Biochemist: The target is an HTH hxlR-type domain-containing protein from Vibrio.

Target sequence: MDVNIKSPRIPINDTVALQQLERISTKWVTHILWHLDSSESARFGELQYSLNGISAKMLSHRLKMLEEIGWVWREQQPTIPVTVYYGLTKSGRVVANGLYRWIDHVVENEREPLLESN

Starting minibinder: SELEEELRELERRIEEVFLALVENKEMSPEDQLLYLNLFEAVYESRSKEEVRANAEDLMEFLEKLVKKYGGEERMREQKELHKEYIEVKLKAL

Predicted structure:
């Protein structure tokens, strides 16, 4: 018997895994998570502005989806000019941290190391 | 400037009508959220091009709200206030 037994990989057709892949593959979702991971919260207008090219209808739809799946929280006030704030839930931050670690690794490997310091 | 003062007055009137719509339950919470997001997009626009794009979405939705909550004087007033706000904002930019 091998003393170094490792857990098997998640099967490639696992229904829960495929659902998560579909969620993060939906356009703008990873960009939204990326932005919200960099701040405690963001106003709707700030998000739209930073996500160059997203329409307000698309952003609102994506944020509603993210709220429904439990990755994003929302706070709004019924006044004008009103601000709708969005932020990551605990679950959303887990996903965003995973994305950040992956991107951080890729960017580190593509950047030349700082070779000199004076 | 006179245009900036006009924008502030329209914002105040828009807020007043919105609060009345909420208080009198003349708009569902779901519709309130989308409305607020679409207006914020127009409000935060920094160029004429952005205003025109975001205003198209807002005005289209306001037309739907007037149909859905039809007969409500406040909803029609709100639509007209936004139309005027957009025109003044385009002039100000």
């Amino acid at each position: 018997m091998d003393v170094n037994i490792k857990s098997p990989r998640i099967p490639i057709n696992d229904t829960v895994a495929l659902q998560q892949l579909e969620r993060i593959s939906t356009k703008w979702v990873t960009h939204i998570l990326w932005h919200l991971d960099s701040s405690e919260s963001a106003r709707f207008g700030e998000l739209q502005y930073s996500l160059n090219g997203i329409s307000a209808k698309m952003l609102s739809h994506r944020l509603k989806m993210l709220e429904e799946i439990g990755w994003v929280w929302r706070e709004q006030q019924p006044t004008i000019p009103v601000t709708v704030y969005y932020g990551l839930t605990k679950s959303g931050r887990v996903v965003a941290n995973g994305l950040y670690r992956w991107i951080d690794h890729v960017v580190e490997n593509e950047r030349e190391p700082l070779l000199e310091s004076n | 400037s006179e245009l900036e003062e006009e924008l502030r007055e329209l914002e105040r009137r828009i807020e007043e009508v919105f609060l009345a719509l909420v208080e009198n339950k003349e708009m569902s919470p779901e519709d309130q959220l989308l409305y607020l997001n679409l207006f914020e997009a127009v409000y935060e626009s920094r160029s004429k091009e952005e205003v025109r794009a975001n205003a198209e979405d807002l005005m289209e939705f306001l037309e739907k709200l007037v149909k859905k909550y039809g007969g409500e004087e406040r909803m029609r007033e709100q639509k007209e206030l936004h139309k005027e706000y957009i025109e003044v904002k385009l002039k100000a930019l």

Structural biologist: The structures and binding effects may be plausible, but all are computed and none is measured.

Biochemist: The first round is N37W. What does the binder's asparagine touch, and how does tryptophan fare?

Structural biologist: N37, on helix 2, rests against the target's F44 and S60 and hydrogen-bonds to S60 and Y86. The variant is far less likely to bind, by the model. No reliable bound structure emerges, so I can only infer that the indole is too bulky for this partly polar site. The starting design stays as the template, the best so far, on which each swap is made.

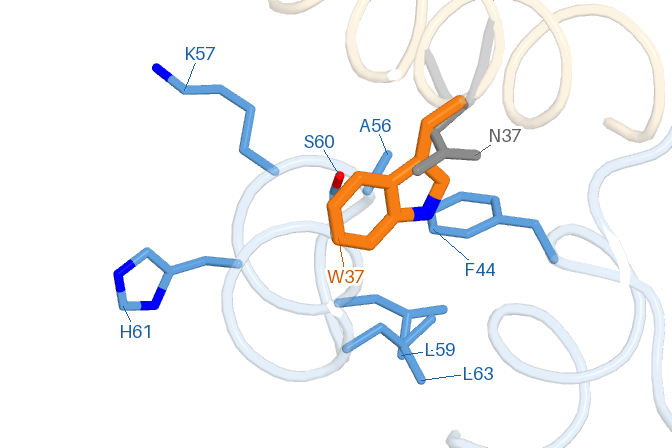
N37W laid onto the template's pose, with the old side chain gray, the new one orange and target residues, including F44, A56 and S60, blue. The close-ups each come from a single predicted structure, whose polar contacts are dashed; some don't hold up in repeat predictions, and the text doesn't count them.

Biochemist: What about N37D, at the same spot among the target's F44, S60 and Y86?

Structural biologist: The prediction is about level, so N37 stays. Aspartate keeps those contacts and hydrogen bonds, probably because it has nearly the same shape and also accepts hydrogen bonds from hydroxyl groups.

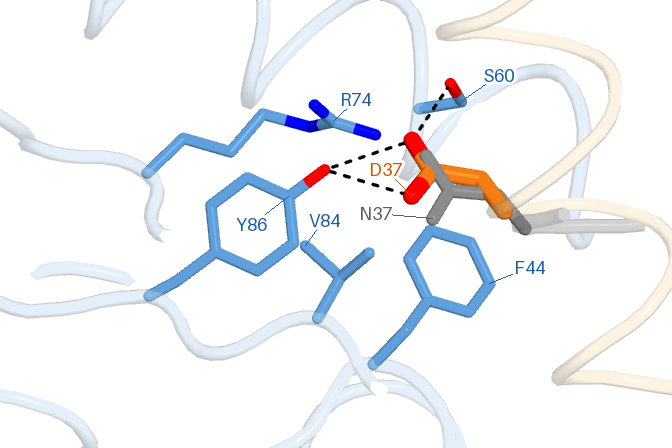
N37D with target residues F44, S60, R74, V84 and Y86.

Biochemist: And N37F, replacing that same hydrogen-bonding amide?

Structural biologist: A large predicted loss, and the swap is dropped. The model cannot place this binder with confidence either. Phenylalanine adds bulk and offers nothing to replace the hydrogen bonds. Together, these swaps suggest that the site needs a compact polar group, though they don't separate size from polarity.

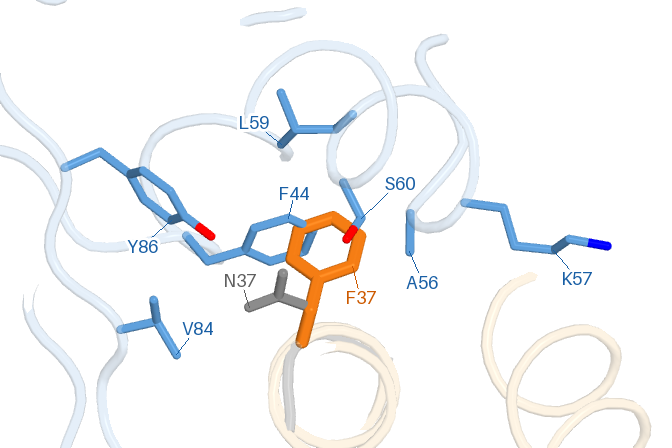
N37F laid onto the template's pose, near target residues F44, S60 and Y86.

Biochemist: How does R46A do, in the loop after the binder's helix 2?

Structural biologist: The arginine lies against the target's Y49 and hydrogen-bonds to it. Predicted binding hardly moves, and the template stands. Alanine makes no lasting contact with the target, so the arginine's interaction probably contributes little overall.

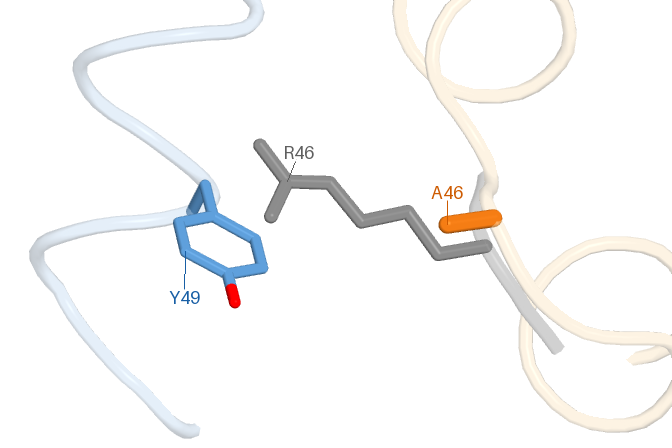
R46A beside target residue Y49.

Biochemist: Next is E11K, on the binder's helix 1.

Structural biologist: E11 only grazes the target's I80. The variant comes out about even in the prediction and isn't kept. Lysine just brushes the target's P81. Neither neighbor is charged, which may be why reversing the charge matters so little.

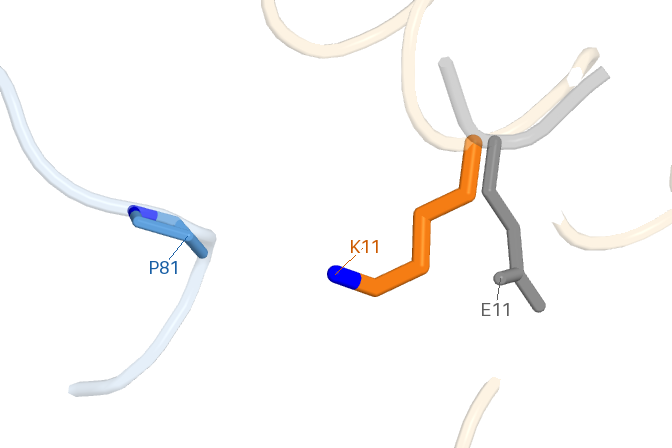
E11K near target residue P81.

Biochemist: What happens with L33S, on helix 2?

Structural biologist: The leucine sits against the target's R74 and V84, both on strands. Serine is predicted to bind more tightly, and this variant becomes the template. Its hydroxyl hydrogen-bonds to R74, whose charged tip plausibly prefers a polar partner to a hydrocarbon. Elsewhere, binder L36 gains contact with target Q76, while binder D57 loses its packing against target K57.

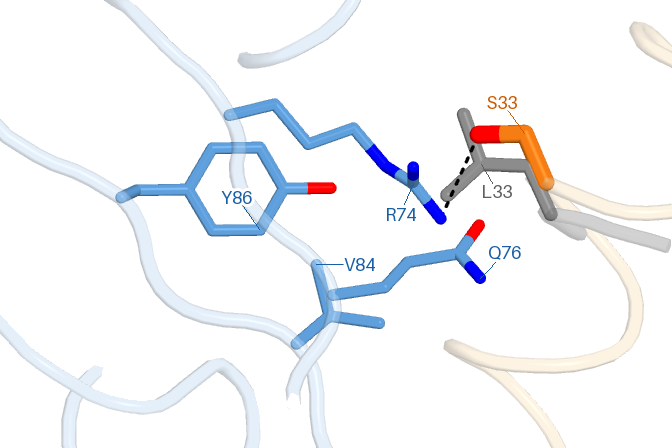
L33S with target residues R74, Q76, V84 and Y86.

Biochemist: With S33 in place, what does D57G do on helix 3?

Structural biologist: In this template, the aspartate hydrogen-bonds to the backbone of target K57. Glycine comes out far behind in the prediction, so D57 stays. There is no trustworthy complex to inspect, but glycine removes the side chain making that bond, and its flexibility may also loosen the helix.

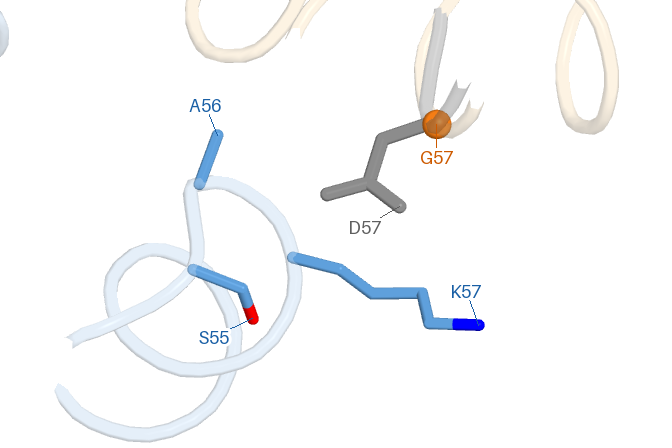
D57G laid onto the template's pose, beside target residues S55, A56 and K57.

Biochemist: And E15T, on helix 1?

Structural biologist: E15 leans on I80, in a target loop. The swap brings a large predicted gain and joins S33 in the template. Threonine still touches I80, and its neighbors now engage the loop too: binder E11 meets target P81, binder R12 meets I80, and binder F18 meets V82. Binder R46 loses its hydrogen bond to target Y49. My inference is that a short, uncharged side chain lets helix 1 settle against this hydrophobic loop better than a long acidic one does.

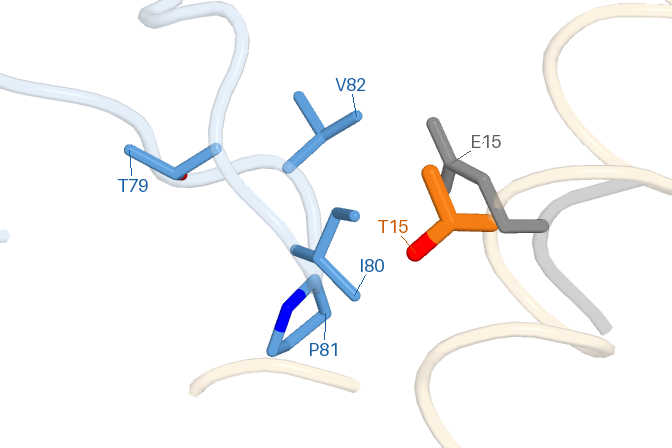
E15T with target loop residues T79, I80, P81 and V82.

Biochemist: How about E60D, on helix 3?

Structural biologist: E60 forms a salt bridge with target K57. The model sees no real difference, and glutamate is retained. The shorter aspartate has no stable target contact, and the binder's own K64 now lies near the similarly charged K57. That bridge seems dispensable.

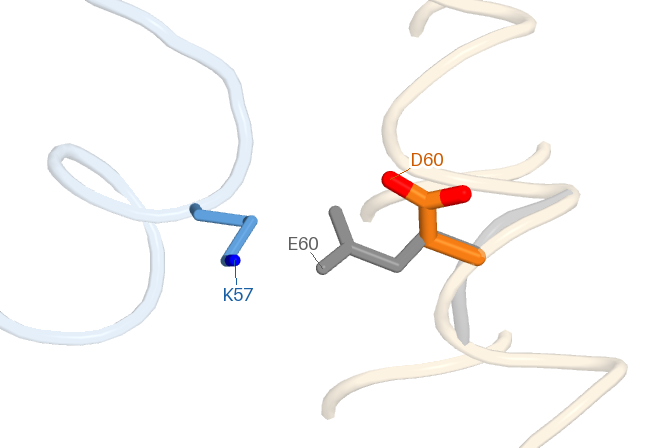
E60D near target residue K57.

Biochemist: What does R12F do on helix 1?

Structural biologist: R12 lies along target I80. The result is a predicted tie, leaving the template alone. Phenylalanine touches I80 as well, and binder R46 regains its hydrogen bond to target Y49. The hydrocarbon stretch of arginine may already cover I80 about as usefully as a ring can.

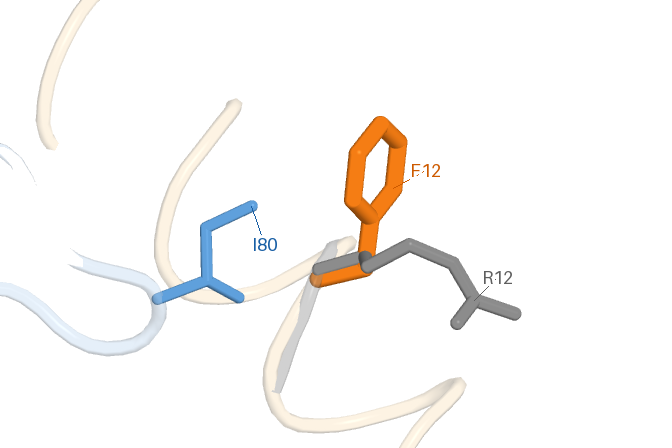
R12F beside target residue I80.

Biochemist: The next round is E44D, on helix 2.

Structural biologist: The glutamate makes a salt bridge with target R43 and touches target G45. Aspartate comes out ahead in the prediction and is carried forward. It keeps both interactions, while binder E40 adds a hydrogen bond to the backbone of target F44, and binder R46 bonds to target Y49 again. Perhaps the shorter acid holds R43 while letting this end of the helix sit more snugly.

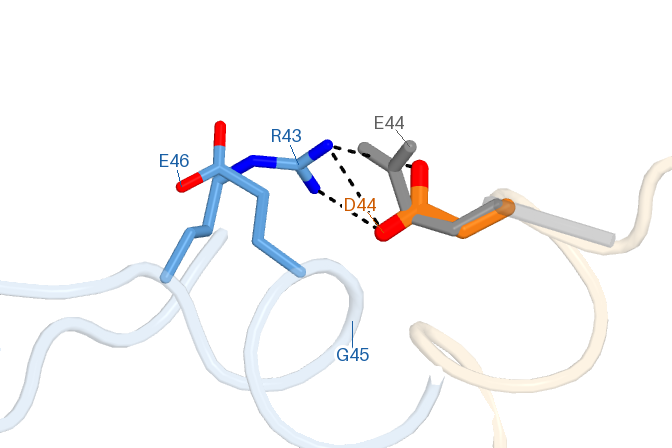
E44D with target residues R43, G45 and E46.

Biochemist: What about E30K, near the start of helix 2?

Structural biologist: E30 forms a salt bridge with target K64 in the starting design, but only skims it in this template. Predicted binding is essentially unchanged, and the swap is left out. The new lysine puts a positive charge near that target lysine. Both are flexible, which may soften any repulsion.

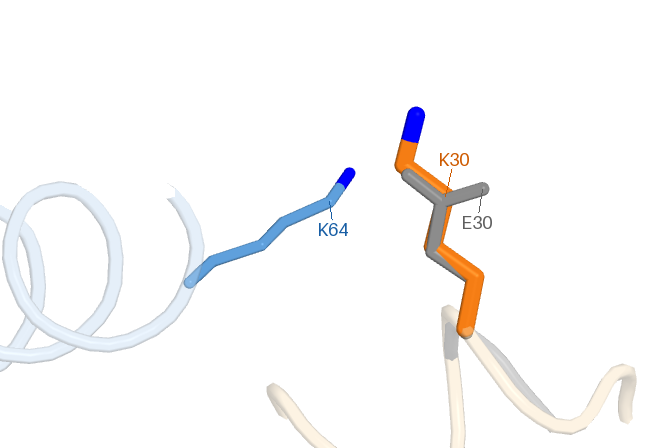
E30K near target residue K64.

Biochemist: Back on helix 3, how does D57E fare?

Structural biologist: D57 now rests against target K57. Glutamate is about as likely to bind, by the model, so aspartate remains. E57 keeps that contact and hydrogen-bonds to the target's S55 and the backbone of A56 and K57. Binder K64 also comes near target K57, and those like charges might offset the added bonds.

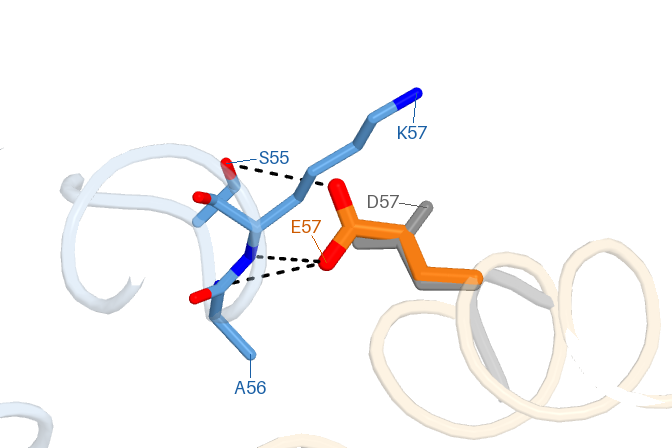
D57E with target residues S55, A56 and K57.

Biochemist: And E30Q, neutralizing the glutamate that skims target K64?

Structural biologist: Neither a predicted gain nor a loss, and E30 stays. Glutamine has no persistent target contact. Since negative, positive and neutral side chains perform alike, this position probably contributes little.

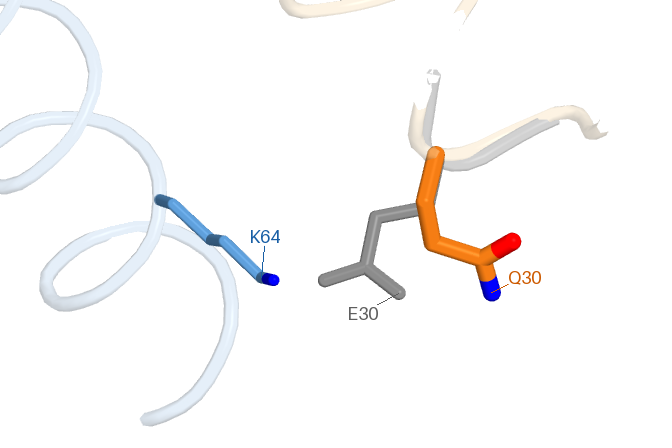
E30Q near target residue K64.

Biochemist: What happens with E40D, on helix 2?

Structural biologist: E40 nestles against the target's R43, F44 and T83, forms a salt bridge with R43, and hydrogen-bonds to the backbone of F44, G45 and V84. The prediction is much the same with aspartate, so the template holds. D40 keeps the bridge, the packing with F44 and the bond to G45, but loses the rest. Binder A41, Y43 and E50 gain contacts with target F44, R43 and Y49, respectively, while binder R46 loses its bond to Y49. The gains may balance the losses.

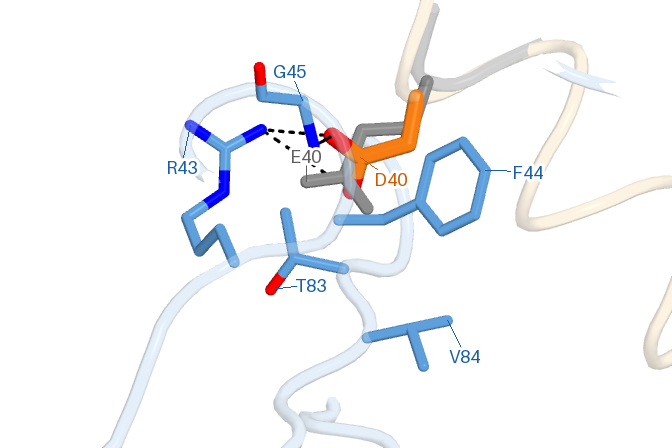
E40D with target residues R43, F44, G45, T83 and V84.

Biochemist: How about E73P, on helix 4?

Structural biologist: E73 has no sustained contact with the target. The swap is neutral in the prediction and isn't adopted. Proline doesn't engage the target either. It can disrupt helices, so this result says little about the binder's own stability.

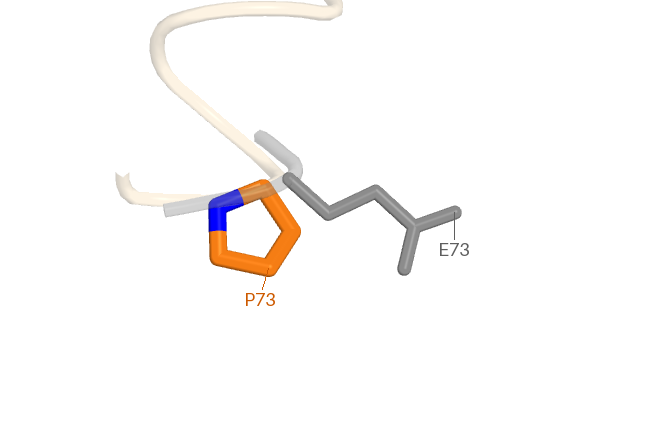
E73P on the binder, with no target residue close enough to draw.

Biochemist: What does S33N do, where the binder's serine hydrogen-bonds to target R74?

Structural biologist: The model rates the two about equally, and serine stays. Asparagine also hydrogen-bonds to R74 and lies against it. That fits the idea that a small polar partner for R74 is what counts here.

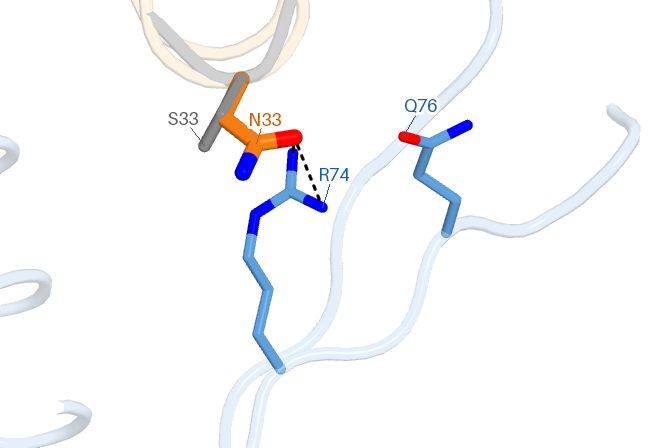
S33N with target residues R74 and Q76.

Biochemist: And E11A, on helix 1?

Structural biologist: In this template, E11 rests on target P81. Alanine makes no appreciable difference to predicted binding and isn't kept. It only brushes the target's I80 and P81. As lysine is also tolerated in an earlier template, this side chain seems to matter little.

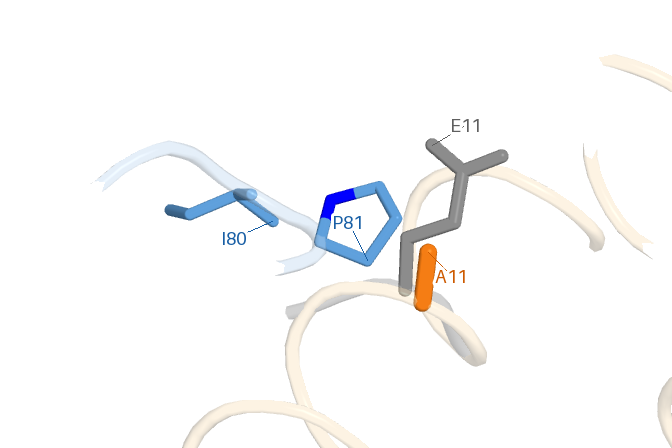
E11A near target residues I80 and P81.

Biochemist: Which design is best overall?

Structural biologist: The template carrying L33S, E15T and E44D. It comes out far ahead of the start in the prediction, and its interface is modelled with confidence.

Its sequence: SELEEELRELERRITEVFLALVENKEMSPEDQSLYLNLFEAVYDSRSKEEVRANAEDLMEFLEKLVKKYGGEERMREQKELHKEYIEVKLKAL

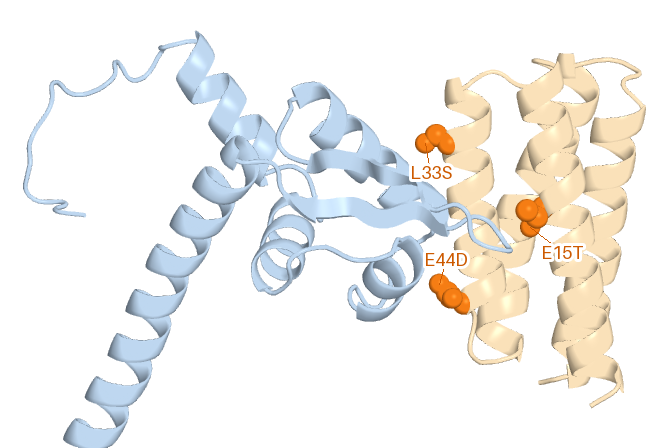
The whole final complex, with the target pale blue, the binder pale orange and the side chains changed by E15T, L33S and E44D as orange spheres.

Biochemist: So what does this target want from a binder?

Structural biologist: The predictions favor an interface centered on helix 2. Binder position 37 suits a compact polar residue, asparagine or aspartate, bonding to target S60 and Y86. Acids at binder 40 and 44 pair with target R43, with either length accepted at 40 and aspartate preferred at 44. At binder 33, serine or asparagine gives target R74 a hydrogen-bond partner. The binder's L36, L38, F39 and Y43 supply the surrounding packing, though no swap tests them.

On either side, the predictions favor threonine over glutamate at binder 15, with helix 1 against the target's hydrophobic I80, P81 and V82, and an acid at binder 57 beside target K57. They disfavor aromatic rings at binder 37 and glycine at binder 57 most strongly. Binder positions 11, 12, 30, 46, 60 and 73 tolerate the swaps tried, even where a salt bridge or hydrogen bond disappears, so a contact in a modelled structure need not be one that predicted binding depends on.